# Designing a minibinder for a short chain dehydrogenase

The target is a short chain dehydrogenase from Gammaproteobacteria, possibly one domain of the protein. Its binding site spans exposed β-strands and the helices and loops around them.

Target sequence: MPRLEDKVAIITGGAAGIGLATVHEQTTEHFDRVMAVNVRGVFLGMKYALPHMLKAKSGSIINMSSVAGLDGFGNLSPYVASKHAVVGLTKSAALEAASSGVRVNSVHPSPIHTRMMRAIEESMNPSHAKEVQSQFEQNIPMQHYGEPIDVANLVLFLASDDSSFITGCQYRVDGGMGAS

Starting minibinder, 76 residues: MTFLEVYEIIEDAYEEVAEYVDPDDDEFNDEMEELLKEKLPDYNVRQIGDEGNQLIIPKDLNEKDLTLVTHSIFSF

This is the structural model for those sequences.
């Protein structure tokens, strides 16, 4: 049962494309925007929420990262860097908040059926986007993209008291990608 | 409203604004904020920082047992 209704503050990102390019061809403008959306956005969300959670001596922060926050991927260096930085923010906040009963964890999805993945597929091969999807799915041991509900179920668990001794952790929801 | 329902509304709003405003234009984030306010009347929606992150908070939020989910709709 979802017990998160009316208890969830959400911070979402602005309009920052993923920017497929080799490292030397990535613009500094794109790098700065990805870092500002994906890293500063997470930092600001925690900065907003932590004073309330620490005062209440309760709370759960779930930071959305990616398999790209734990592994490397070519042609995505600003994105990969930003998702790795989220792990650092998660670990630091978790250590600071633990004595107050406030937990901080990160979630690391593989490709999920989302607008972002459709945009990546189109960007990589505009005339054969479905072949791009099939190639990504072949790299997932379970052989298909995840669904938003797969991620949401982990978020529910990490928000609930069922995870009361879990903090500072990185949780994959990736169909086995990280087990190789 | 569940986290997943709010996420789907954010995704739909993005697609809607993108039909008439280039996502790279400065106006995109303002248009997103306005549309999200319309689609989420039980939430306070505002930009936080200078980079277009949207903070979406239930109007009747109980700060006890608060959960924060940080999410970028463009970077799974």
């Amino acid at each position: 049962m979802p017990r998160l209704e009316d208890k969830v503050a959400i911070i979402t990102g602005g309009a920052a494309g993923i920017g497929l390019a080799t490292v030397h061809e990535q613009t500094t403008e794109h790098f700065d925007r990805v870092m500002a959306v994906n890293v500063r956005g997470v930092f600001l969300g925690m900065k907003y929420a932590l004073p309330h959670m620490l005062k209440a001596k309760s709370g759960s922060i779930i930071n959305m990262s990616s398999v790209a926050g734990l592994d490397g991927f070519g042609n995505l260096s600003p994105y990969v860097a930003s998702k790795h930085a989220v792990v650092g923010l998660t670990k630091s906040a978790a250590l600071e908040a633990a004595s107050s009963g406030v937990r901080v964890n990160s979630v690391h999805p593989s490709p999920i059926h989302t607008r972002m993945m459709r945009a990546i597929e189109e960007s990589m091969n505009p005339s054969h986007a479905k072949e791009v999807q099939s190639q990504f799915e072949q790299n997932i041991p379970m052989q298909h993209y995840g669904e938003p509900i797969d991620v949401a179920n982990l978020v529910l668990f990490l928000a609930s008291d069922d995870s009361s001794f879990i903090t500072g952790c990185q949780y994959r929801v990736d169909g086995g990608m990280g087990a190789s | 409203m569940t986290f997943l329902e709010v996420y789907e509304i954010i995704e739909d709003a993005y697609e809607e604004v993108a039909e008439y405003v280039d996502p790279d234009d400065d106006e995109f984030n303002d248009e997103m904020e306005e549309l999200l306010k319309e689609k989420l009347p039980d939430y306070n929606v505002r930009q936080i920082g200078d980079e277009g992150n949207q903070l979406i908070i239930p109007k009747d939020l109980n700060e006890k047992d608060l959960t924060l989910v940080t999410h970028s709709i463009f970077s799974f």

All structures and outcomes here are computed, and none has been confirmed by experiment. Each step makes replacements in the binder and is compared with the incumbent, the best design so far.

## Step 1

What does P58R + N62H + L68R do to predicted binding?

Result: It is much weaker, so the starting design stays. The binder's strand residue L68 lies against target A9, G45, M46, A49 and I61, with backbone hydrogen bonds to S60 and I62. R68 abandons these for a salt bridge to target D161, and the pose shifts. Binder R58 trades packing on target V8 for a salt bridge to D6, while H62 makes no lasting contact. The new charge pairs seem poor compensation for lost hydrophobic packing.

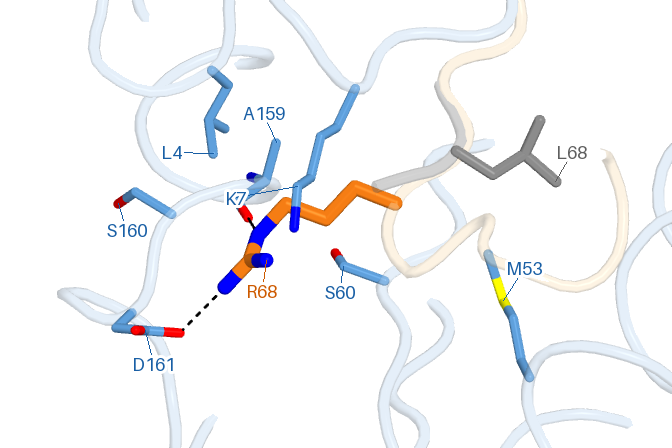
L68R near target L4, A159 and D161, with the old binder laid onto the new pose, the old side chain gray, the new one orange and target residues blue. Here and below, any dashes link polar atoms that lie close in one sampled model; only those that persist from model to model count as bonds in the text.

## Step 2

How does V69Y + T70L + S75V fare?

Result: The predicted loss is large, and no reliable binding arrangement emerges. In the incumbent, binder V69 pairs its backbone with target A9 and I11, T70 pairs with I62 and M64 and hydrogen-bonds to N63, and S75 hydrogen-bonds to K83. Crowding this strand or removing the hydroxyls could be responsible.

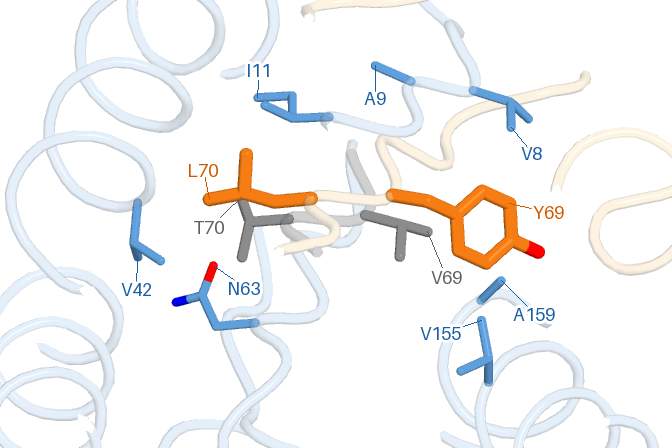
T70L and V69Y with target A9, I11, V42 and N63.

## Step 3

What follows from E51D + Q54F + T67V?

Result: Computed binding goes up, and this design becomes the incumbent. In a binder loop, D51 keeps its contact with target A36 and adds a salt bridge to R40. Binder V67, shaped like threonine but nonpolar, adds packing on target V8 while staying against A159. Binder F54 retains the backbone bond to target T12. The added charge pair and packing are plausible causes, though neither is tested alone.

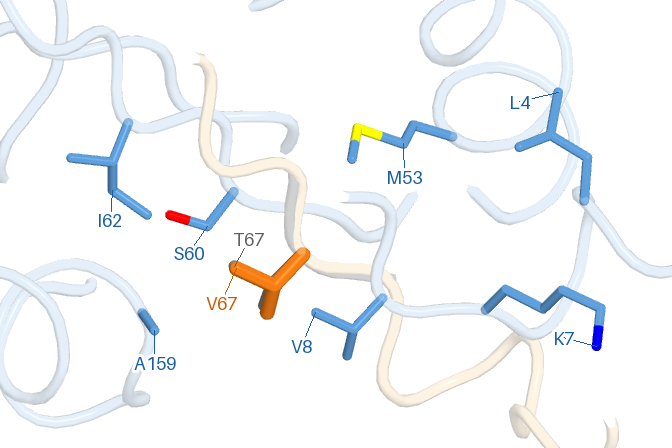
T67V with target K7, V8, I62 and A159.

## Step 4

Where does D12L + I48R + F76W take the design?

Result: It is disfavored by the calculation. On the binder's first helix, L12 cannot make the salt bridge that D12 forms with target R115. Binder I48 touches target I11, L44 and Y48, whereas R48 keeps only L44. The terminal W76 reaches target M64, I112, T114 and V151 but leaves Y79 and M117, which apparently does not offset the other losses.

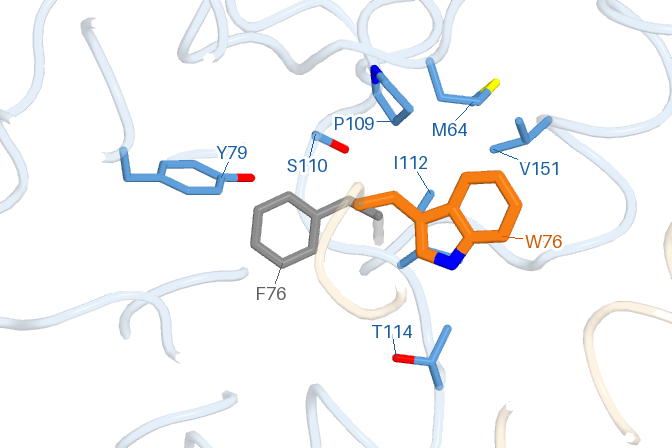
F76W with target M64, P109, I112, T114 and V151.

## Step 5

What is the effect of E11N + L61M?

Result: Predicted binding is about level, and the incumbent stays. Binder N11 still rests on target R115 without a salt bridge, and loop residue M61 touches target V8 and A9 instead of K7 and V8. The bridge may be dispensable because other acidic residues lie nearby on the helix.

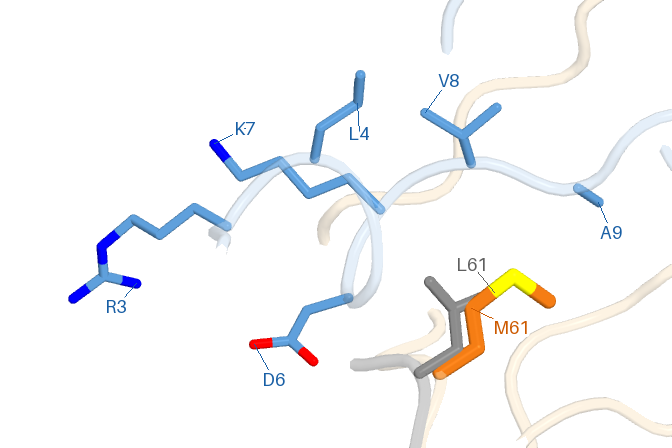
L61M with target K7, V8 and A9.

## Step 6

How does the calculation treat E8Y + E15A + E63D?

Result: It finds little difference, so nothing is carried forward. Binder positions 8, 12 and 15 all lose salt bridges to target R115, while Y8 settles against target P148. Binder position 63 only grazes the target with either acid. New packing may balance the lost bridges.

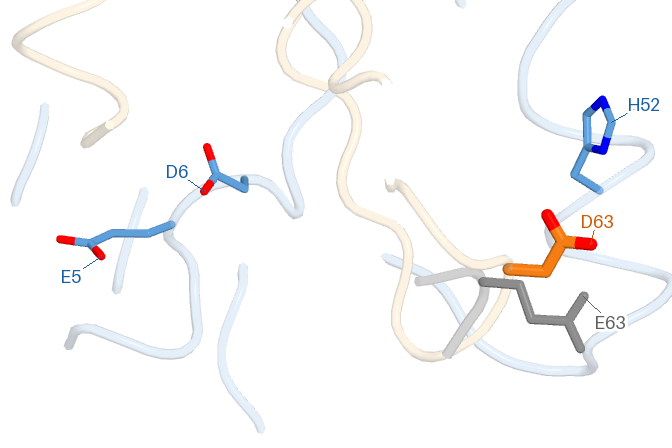
E63D with target E5, D6 and H52.

## Step 7

What happens with G49L + E63K?

Result: The pair is predicted to weaken binding. Binder L49 lies against target L44, which glycine only brushes, and K63 remains peripheral. Elsewhere, binder E15 loses its bridge to target R115. The local contacts do not explain the decline, though the loop may need glycine's flexibility.

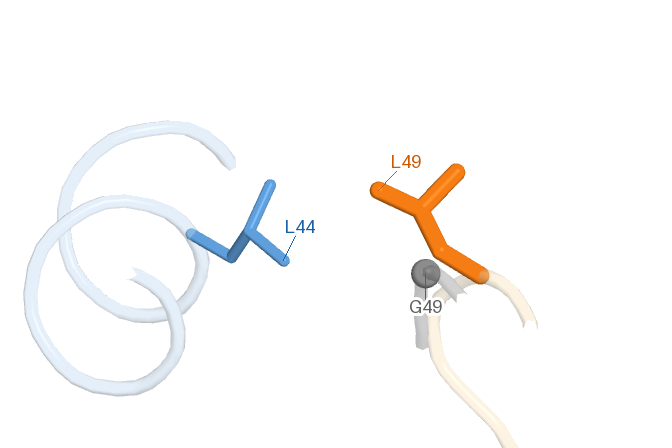
G49L with target L44.

## Step 8

What comes of G49I + D60Y?

Result: Computed binding goes down. Binder I49 reaches target A36 as binder D51 loses that contact, and Y60 merely skims target D6. The branched side chain may rearrange the loop without improving its fit.

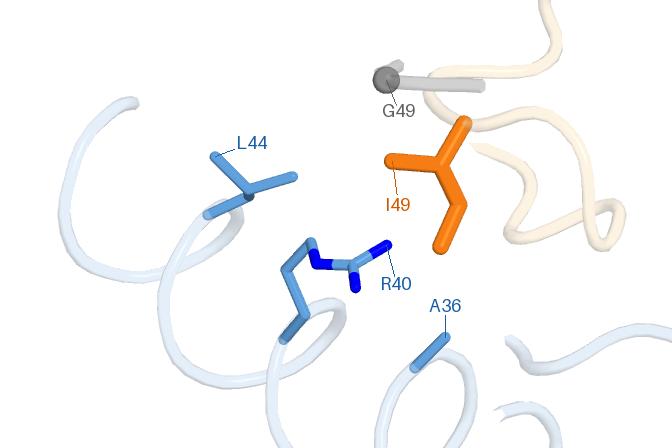
G49I with target A36, R40 and L44.

## Step 9

How does G49I + G52T compare with the incumbent?

Result: It brings a large predicted loss. Binder I49 now sits against target R40, G41 and L44, and T52 preserves the backbone bond to target G14. However, binder D51 loses both its target A36 contact and its R40 salt bridge. Replacing both glycines plausibly distorts the loop that positions this acid.

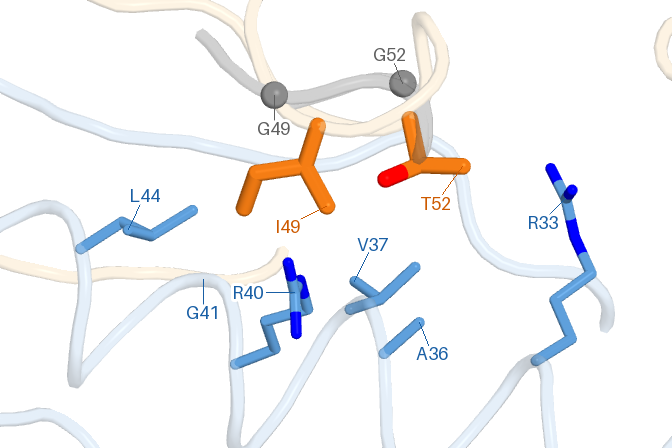
G52T and G49I with target A36, R40, G41 and L44.

## Step 10

What does E11R + R46W change?

Result: Predicted binding is far weaker. Binder R11 gives up the salt bridge and scarcely reaches target R115, while strand residue W46 loses arginine's faint contact with target Y48. Since neutral N11 is tolerated in step 5, repulsion between arginines is a likelier cause than the missing bridge, though W46 may contribute.

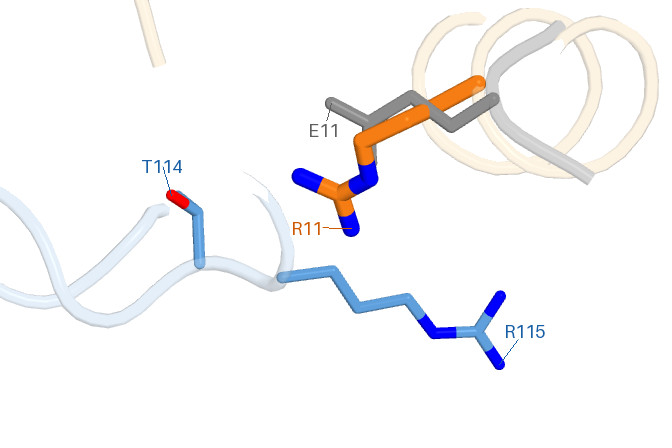
E11R with target T114 and R115.

## Step 11

What is the outcome of L68K + I73L + S75N?

Result: The calculation strongly disfavors it. Binder K68 loses leucine's hydrophobic contacts and its backbone pairing with target S60 and I62. In the binder's tail, L73 withdraws from target G13 and G14, and N75 exchanges target K83 for Y79 and P109. As in step 1, a charge seems ill suited to the nonpolar pocket around binder position 68.

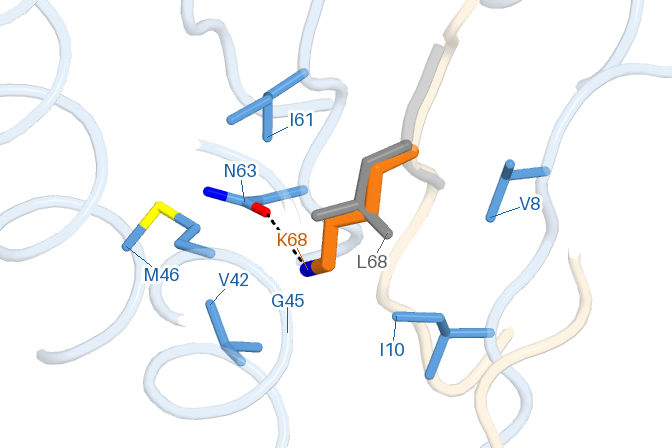
L68K with target V8, G45, M46 and I61.

## Step 12

How does I48M + N53R + L68F perform?

Result: Computed binding falls sharply. Binder F68 keeps target G45 and A49 but loses A9, M46, I61 and the backbone pairing. Binder M48 retains only target Y48, and R53 adds a hydrogen bond to the backbone of target V37. Being hydrophobic may not suffice at position 68, where a rigid ring seems to fit less well than leucine.

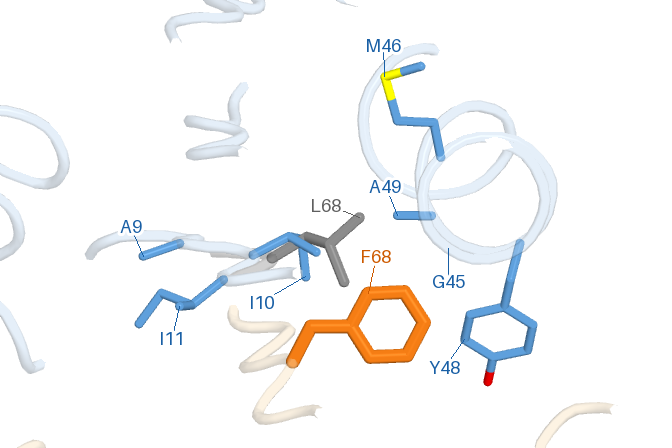
L68F with target A9, G45, M46 and A49.

## Step 13

What results from L66M + H71M?

Result: This is a predicted gain, giving a new incumbent. Binder M66, just before the last strand, adds target Y48 and A49 to leucine's contact with M53 and keeps its backbone bond to S60. Within that strand, M71 stays against target M64 and pairs with G13 as well as I11. Flexible, nonpolar methionine may suit both surfaces, but the two share the credit.

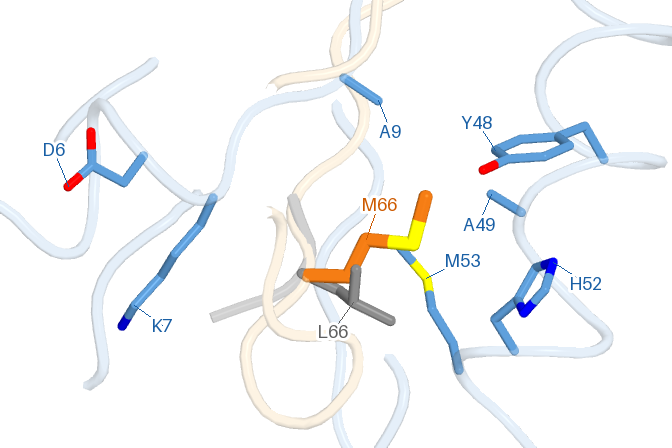
L66M with target Y48, A49, H52 and M53.

## Step 14

What does P58A + V69I do?

Result: Predicted binding is weaker. Binder A58 keeps target D6 but loses V8. Binder I69 also leaves target V8, reaching V155 with its backbone pairing intact, and binder E63 loses its hydrogen bond to target H52. Reduced packing around target V8 may explain the drop.

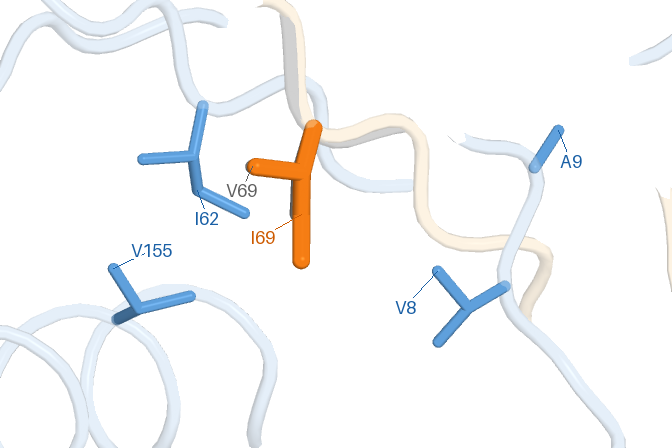
V69I with target V8, A9, I62 and V155.

## Step 15

How does P58A + V69I + S72T turn out?

Result: Computed binding is essentially unchanged, so the incumbent remains. Binder A58 has only faint contacts, and I69 touches target V155 but lacks its backbone bonds. The extra methyl of binder T72 accompanies firmer contact with target V37 and N38. Comparison with step 14 suggests that S72T offsets the other two replacements, although it is never tried alone.

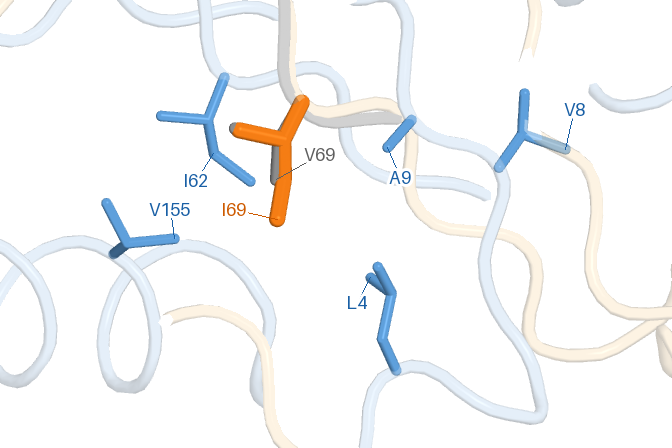
V69I with target L4, V8, A9, I62 and V155.

## The final design

The best design comes from step 13 and carries E51D + Q54F + L66M + T67V + H71M. Its predicted binding is far stronger than the starting design's, and its interface is modelled with confidence.

Final sequence: MTFLEVYEIIEDAYEEVAEYVDPDDDEFNDEMEELLKEKLPDYNVRQIGDDGNFLIIPKDLNEKDMVLVTMSIFSF

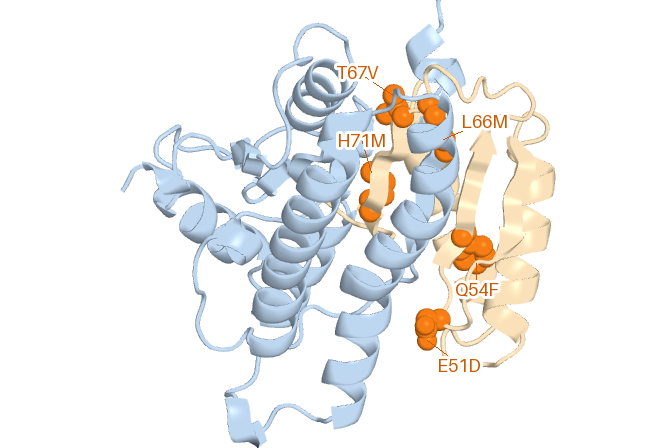
The final complex, with the target pale blue, the binder pale orange and side chains that differ from the start as orange spheres.

## What the target wants

The predictions favor a binder that pairs backbones with the target's strands. Binder positions 67 to 71 run between target residues 7 to 13 and 60 to 64, while binder F54 and I56 pair with target T12 and I10. The favored side chains here are mostly nonpolar: methionine at 66 and 71, valine at 67 and 69, and leucine at 68, with threonine at 70 hydrogen-bonding to target N63. Binder I48 covers target I11 and L44, and binder F3 and L4 rest near target A152.

Around this core, the predictions favor aspartate at binder position 51 for target R40, glycines at 49 and 52, and acidic or neutral residues facing target R115. Combinations to avoid include those with a positive charge or aromatic ring at binder position 68, bulkier residues at both 69 and 70, a large side chain at 49, or arginine at 11. Because replacements are always tested in groups, these preferences remain inferences.